Our starting design is a 65-residue minibinder that lays two helices against its target, a Rap1a immunity protein domain-containing protein from the Erythrobacter/Porphyrobacter group.

Target sequence: MIRYLALLVALSLTAAVPSNAADKDISVAEFLEIWNSIDGLAINKEIEETGTFDPAKHPAFARAIGLTRSTGQAYRERIKAERAAGITPHSCLPESEVNLESDVVIPHLRSYAPDQRQNMTLAEAFADLMARTYPCP

Starting binder: EDEDDFWKRFAREIVRFIKRFVRRIREEGEEVDEEERERKIKEILAKVIMYFILLEGEEEEEEEE

In silico complex, binder last:
């Protein structure tokens, strides 16, 4: 009597893929609503009265900064990974021309059609700006 | 800790740019209504945001191979 049971070998851990998509899922339209709600006069007034300002007192501003910072960080991680893999990166930032004119990002976001803004993420729009501004040779 | 340093540098640059703007208006005798003042301030905020996004990118936050 010979019975061979196939042993199912538990392979590697099926680790859940870390998802940091929450901030990356914000739409251009949603980000622009946050941006439009920033009270610039209140920030200016605090600076005039105290000599500085506390971003925690301006939640819309703090949210907008956090979103753009995390978007930029995720994009830089993408570029770093592409270079490590030997792939031409999505954009090529020159060392000497880091300064974008004025408020290039906000006009770029507003250049999308209103329907497009609702269906495009901030991350996608930022990547598009970077590729347009700093194309690779 | 690095977060505190970021917000301190960021706040300092915003203050510097806004004070420069206010000084320029005063020295030039330019009359700027509230809507235009707010627009100019938000342009400054956007510019400072862009500077810090690009500068932070050059710091190489992760060097893992």
């Amino acid at each position: 009597m010979i019975r061979y049971l196939a042993l199912l070998v538990a392979l590697s851990l099926t680790a859940a893929v870390p998802s940091n998509a929450a901030d990356k899922d914000i739409s251009v339209a949603e980000f622009l609503e946050i941006w439009n709600s920033i009270d610039g006069l209140a920030i200016n007034k605090e600076i005039e009265e105290t000599g500085t300002f506390d971003p925690a007192k301006h939640p819309a501003f703090a949210r907008a900064i956090g979103l753009t910072r995390s978007t930029g960080q995720a994009y830089r991680e993408r570029i770093k990974a592409e270079r490590a893999a030997g792939i031409t990166p999505h954009s090529c930032l020159p060392e000497s021309e880091v300064n974008l004119e004025s408020d290039v990002v906000i006009p770029h976001l507003r250049s999308y059609a209103p329907d497009q803004r609702q269906n495009m993420t901030l991350a996608e729009a930022f990547a598009d700006l970077m590729a347009r501004t700093y194309p690779c040779p | 800790e690095d977060e505190d340093d970021f917000w301190k540098r960021f706040a300092r640059e915003i203050v510097r740019f806004i004070k420069r703007f206010v000084r320029r208006i005063r020295e030039e005798g330019e009359e700027v209504d509230e809507e235009e003042r707010e627009r100019k301030i938000k342009e400054i905020l956007a510019k400072v945001i862009m500077y810090f996004i690009l500068l932070e990118g050059e710091e190489e936050e992760e060097e893992e191979e």

The binder's first helix rests on target I47, F53, P55, F61, I65 and R69. Its second runs from target G40 and L41, past W35, toward V98 and L100. All structures and outcomes here come from computed predictions, not from measured affinities.

Each round changes the template, the best binder so far, and is compared with it.

## Round 1: E38L

Binder E38 lies against target G40 and L41 and hydrogen-bonds to the G40 backbone, but sits near the like charge of target D39. What happens if it becomes leucine?

The design ranks worse and is set aside. Leucine keeps the packing and removes the repulsion, but cannot make the hydrogen bond, which seems to be worth more than the nearby charge costs.

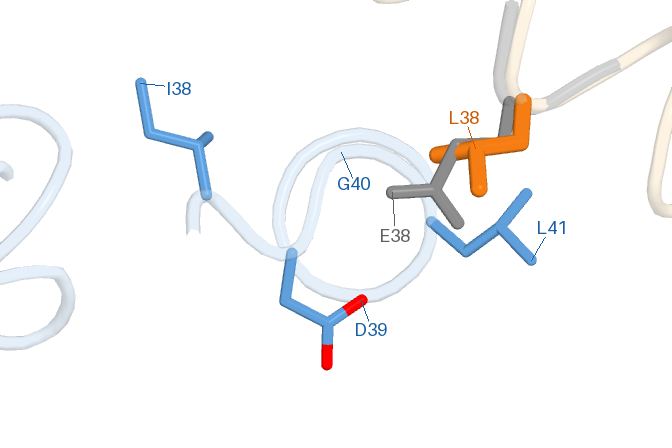
E38L beside target D39, G40 and L41, with the old side chain gray, the new one orange and target residues blue. Dashes in these pictures mark polar contacts in a single prediction; the text goes by what most predictions agree on, which may be fewer bonds.

## Round 2: Y51F

Binder Y51, in the second helix, has no lasting contact with the target. Does its hydroxyl matter?

Its removal is predicted to be neutral, so tyrosine stays. Phenylalanine finds no regular partner either, and binder I53 loses target F126 without evident cost.

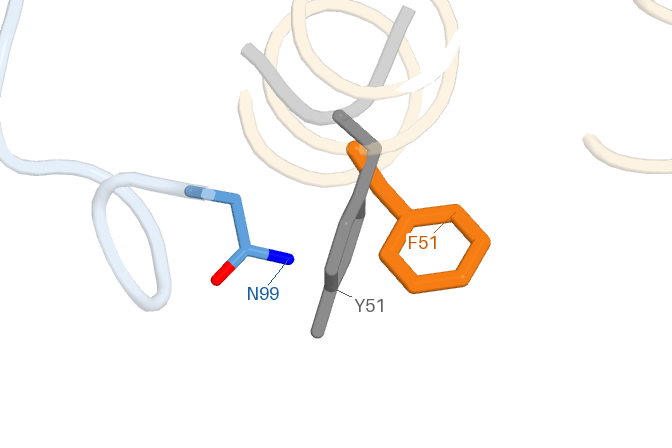
Y51F, shown with target N99.

## Round 3: E38I

How does isoleucine fare in place of binder E38, with its packing on target G40 and L41 and its backbone hydrogen bond?

It is predicted to be severely damaging and is dropped. The complex cannot be modelled with confidence, so any explanation is tentative. Like leucine, isoleucine cannot form the bond, and its branch near the backbone may also fit poorly here.

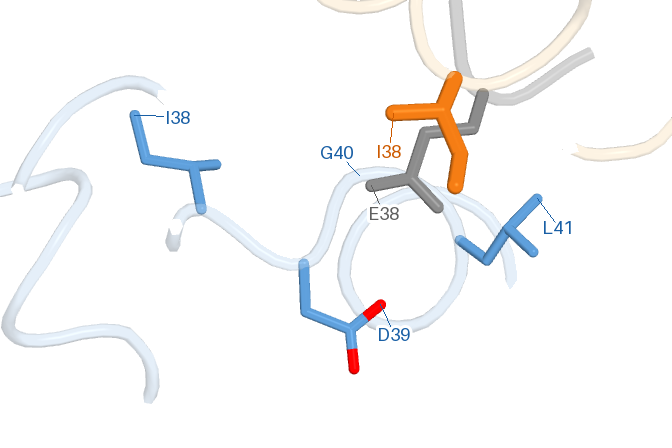
E38I, shown with target D39, G40 and L41.

## Round 4: E56D

Binder E56, just past the second helix, leans on target R69 and forms a salt bridge with it. What does a shorter acid do?

The ranking hardly moves, and E56 remains. Aspartate only grazes target R69 and R76, while binder Y51 picks up target L100. The salt bridge appears dispensable, or its loss is offset.

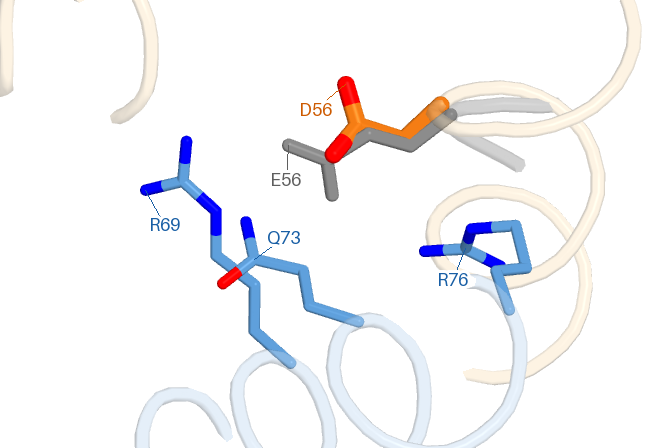
E56D near target R69, Q73 and R76.

## Round 5: L45I

Binder L45 touches target F61. Can an isomer, with the same atoms branched differently, make a difference?

L45I is predicted to be beneficial and enters the template. Isoleucine reaches target W35 as well as F61. In the first helix, binder W7 gains target A62 and A11 gains target P55, though I14 loses target F61. The new shape probably fits better between the aromatic rings and lets the helices settle differently.

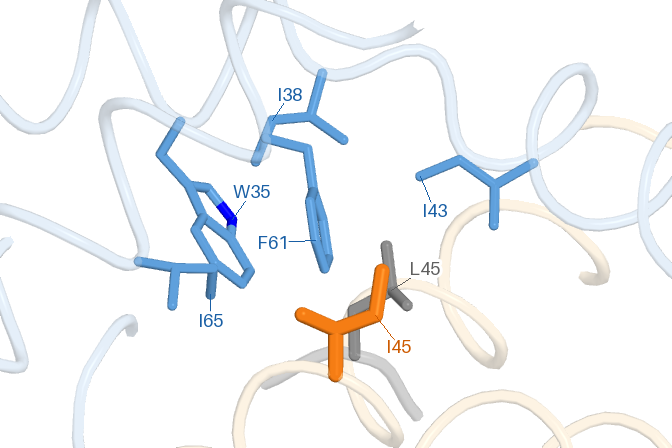
L45I among target W35, I38, I43, F61 and I65.

## Round 6: K42M

Binder K42 lies along target W35 and I38 and hydrogen-bonds to the backbone of W35, N36 and I38. What if methionine takes over?

The change is predicted to be tolerated, with no gain, so lysine stays. Methionine loses the hydrogen bonds but keeps the packing. A slender, flexible chain may supply much of what this site needs.

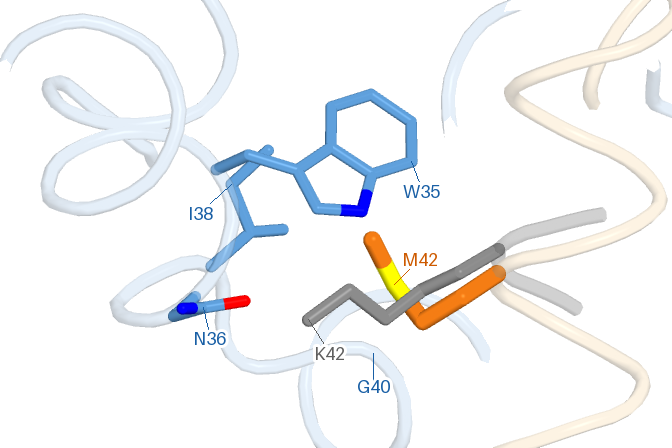
K42M beside target W35, N36 and I38.

## Round 7: F6Y

In the template, binder F6 touches target I65 and R69. What does an added hydroxyl do?

The modelled interaction gets weaker, and F6 is kept. Tyrosine holds R69 but loses I65. Binder F10 also leaves target F61, and K42 loses its bond to target N36. With these neighbours, the larger ring may disturb how the first helix sits.

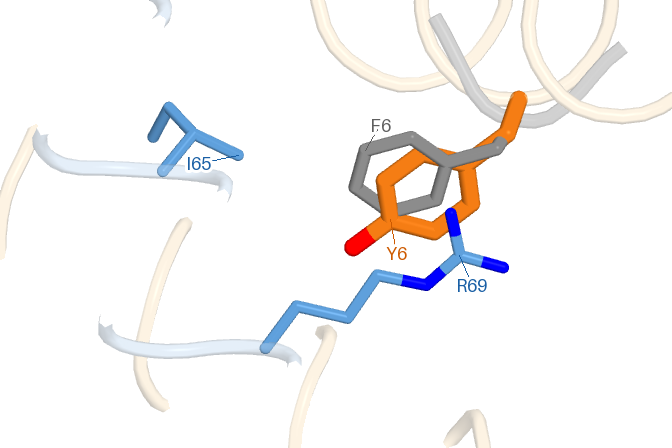
F6Y beside target I65 and R69.

## Round 8: K42R

Binder K42 offers both packing and backbone hydrogen bonds around target W35 and I38. How does arginine, with the same charge, compare?

It is inferior by the score and goes no further. Arginine bonds to the I38 backbone but gives up the other bonds and the packing, and a new bond from binder E38 to the target L41 backbone does not make up for it. Since methionine kept the packing and was tolerated, shape probably matters more than charge here.

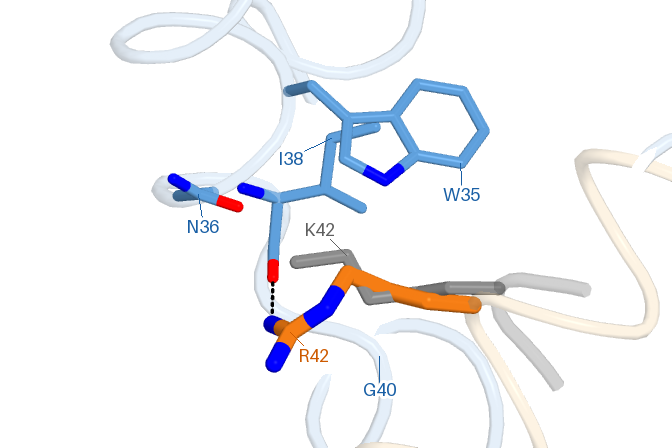
K42R beside target W35, N36 and I38.

## Round 9: E58D

Binder E58, in the acidic tail, only brushes target L93. What comes of shortening it?

The prediction is neutral, leaving the template as it is. Aspartate forms a salt bridge with target R76, and binder M50 gains target F126 while V15 loses target F53. A salt bridge from a probably mobile tail may add little.

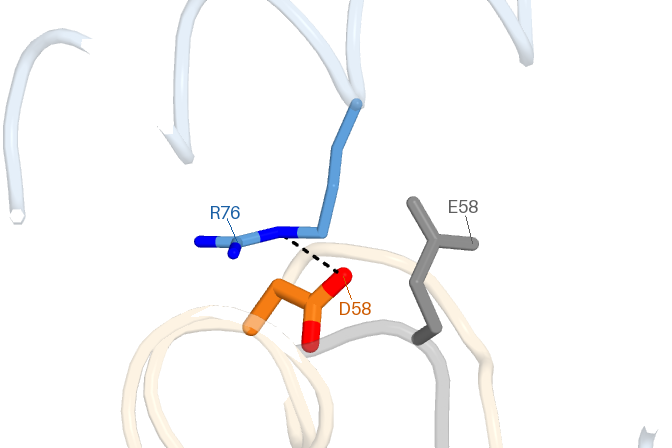
E58D near target R76, with the old binder laid onto the new pose.

## Round 10: I45L+I53M

Binder I45 touches target W35 and F61, while binder I53 touches target T68 and bonds through its backbone to R76. What happens when both change?

The pair is predicted to be deleterious and is discarded. Leucine still meets both rings here, and methionine spreads across target T68, T71, V105 and F126 without the R76 bond. Binder A11 loses target P55, a contact that arrived with I45. Round 5 casts suspicion on leucine, but this round cannot separate the changes.

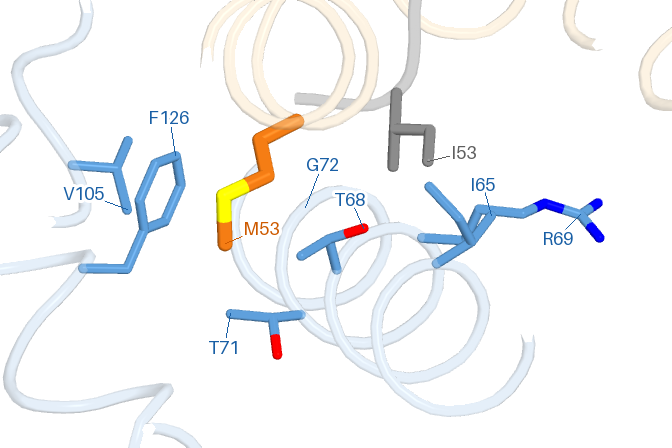
I53M among target T68, T71, V105 and F126.

## Round 11: L55F

Binder L55, at the end of the second helix, has no consistent partner on the target. What does an aromatic ring do there?

The modelled interaction gets stronger, and F55 joins I45 in the template. The ring reaches target V98, and binder M50 gains target F126, although A11 loses target F53 and I49 loses target W35. The larger side chain probably covers a hydrophobic patch that leucine could not reach.

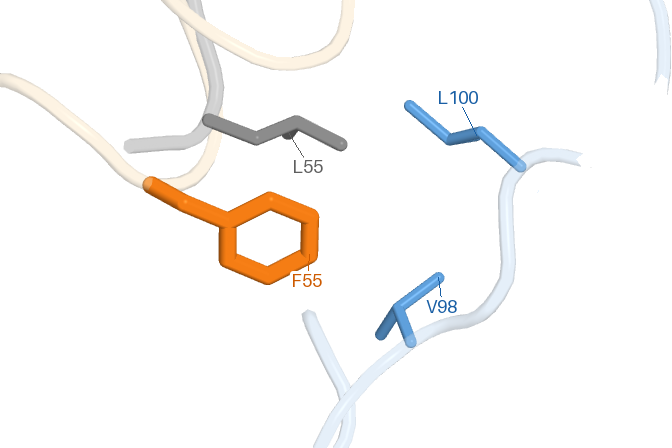
L55F near target V98 and L100, with the old binder laid onto the new pose.

## Round 12: I45L

With F55 in place, binder I45 still touches target W35 and F61. What does a return to leucine do on its own?

It ranks far worse, so I45 stays. Leucine touches only F61, and binder I49 regaining W35 does not compensate. This isolates position 45 and supports the idea that the branching of isoleucine suits the site.

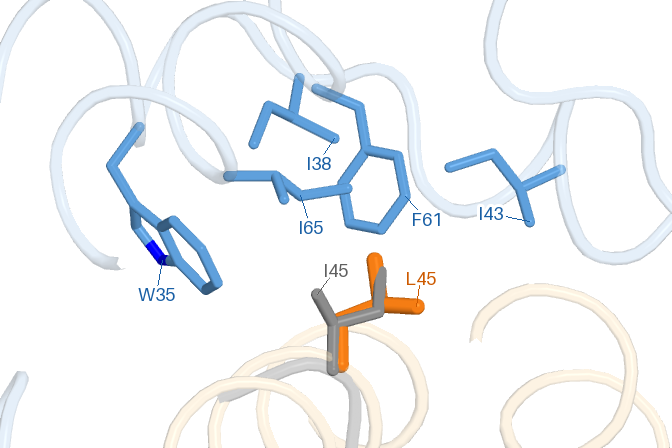
I45L among target W35, I38, I43, F61 and I65.

## Round 13: I45L+E65Y

Suppose the same swap at binder I45, between target W35 and F61, comes with tyrosine for binder E65, which stays clear of the target. What then?

The combination is predicted to be strongly deleterious, and neither change is kept. Tyrosine finds no partner, and leucine again misses W35. Binder Y51 also loses target L100, and I53 loses target G72. I45L alone did similar harm, so it is the likely cause.

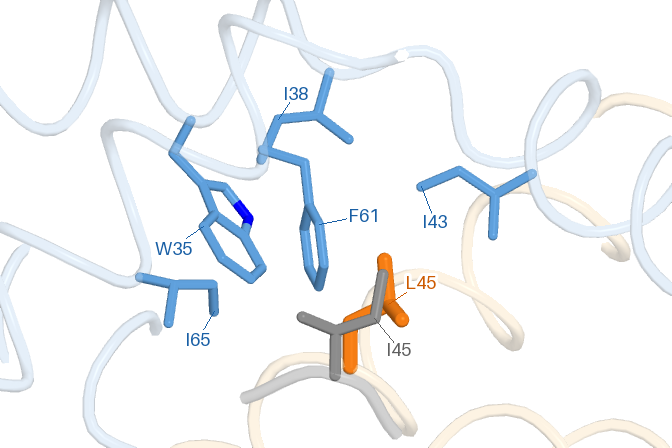
I45L, shown with target W35, I38, I43, F61 and I65.

## Round 14: I53M+E64Q

Binder I53 now touches target T68, R69 and G72, while binder E64 makes no lasting contact. How do methionine and glutamine fare together?

They rank level with the template and are not adopted. Methionine meets target T68, T71, G72 and F126, with a backbone bond to R76, while glutamine stays unengaged. Position 53 seems to accept either hydrophobic shape, which again points toward I45L in round 10.

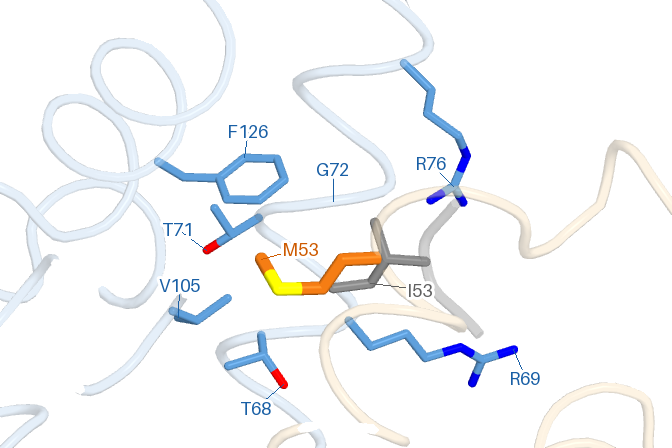
I53M among target T68, T71, G72, R76 and F126.

## Round 15: F6Y+K42M

Binder F6 touches target I65 and R69, and binder K42 packs and hydrogen-bonds around target W35 and I38. What do we get by changing them together?

The design is far inferior by the score and is dropped. Tyrosine again loses I65, and methionine keeps only the packing. Further along, binder I53 loses target G72 and L54 loses target L100, though other contacts appear. The lysine's bonds may matter more once the first helix is disturbed, but the contacts do not clearly explain so large a fall.

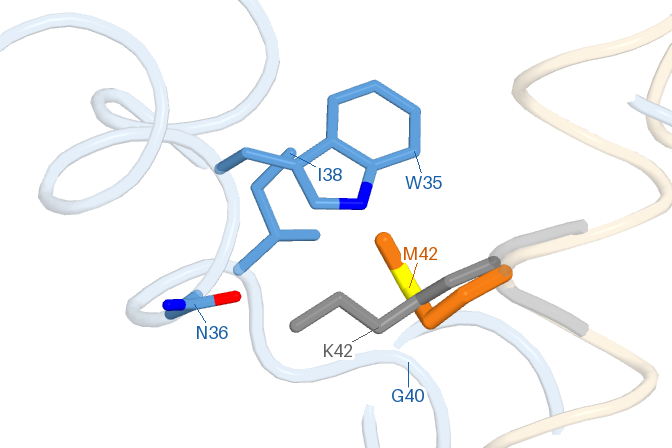
K42M, shown with target W35, N36 and I38.

## Round 16: F6Y+W7M

Next to binder F6, on target I65 and R69, binder W7 covers target P55, A62 and I65. What if these neighbours change at once?

The pair is predicted to be advantageous and becomes part of the template. Methionine keeps the tryptophan's partners and adds target F61, and this time tyrosine holds both I65 and R69. Binder A11 gains target F53, and I14 trades F53 for F61. A slimmer residue at position 7 may let the helix settle with room for tyrosine. W7M is never tried alone, so the credit belongs to the pair.

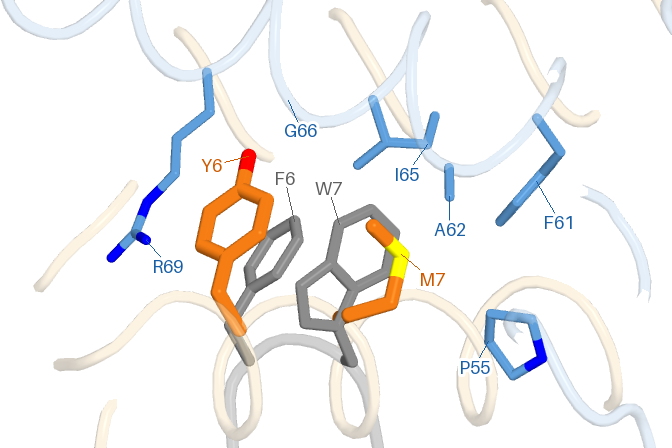
F6Y+W7M against target P55, F61, A62, I65 and R69.

## Round 17: K47A

Binder K47 lies along target E101, S102 and D103 and hydrogen-bonds to the E101 backbone. What does trimming it to alanine do?

The predicted effect is neutral, and K47 is retained. Alanine gives up those contacts and just skims target L100. The lysine's contacts are probably exposed enough that water replaces them at little cost.

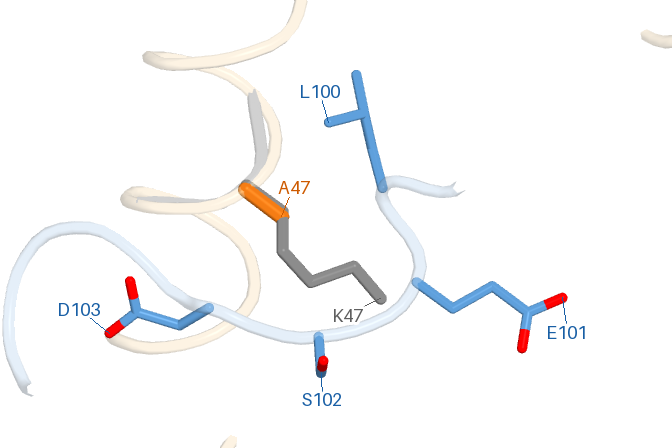
K47A near target L100, E101, S102 and D103.

## What this target wants

The best design comes from round 16 and carries F6Y+W7M+L45I+L55F. It ranks far better than the start, and its interface is predicted with confidence.

Final binder: EDEDDYMKRFAREIVRFIKRFVRRIREEGEEVDEEERERKIKEIIAKVIMYFILFEGEEEEEEEE

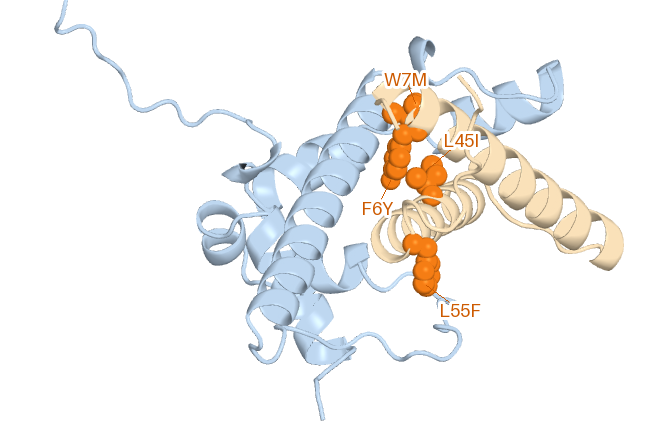
The final complex, with the target pale blue, the binder pale orange and the side chains that differ from the start as orange spheres.

The predictions favor a well-fitted hydrophobic face. The clearest preference is isoleucine at binder position 45, against target W35 and F61. Phenylalanine at 55 extends that face to target V98, while Y6 and M7 together cover the patch around target F61 and I65. Binder F10, V15, I49 and M50 also supply hydrophobic contacts, though none was varied.

Among polar positions, the predictions favor glutamate at binder 38, bonded to the target G40 backbone, and a slender chain at 42, with lysine the safer choice. Changes at binder 47, 56 and 58, and removal of the Y51 hydroxyl, make little difference. The predictions argue against leucine or isoleucine at 38, arginine at 42, leucine at 45, and tyrosine at 6 while tryptophan remains at 7.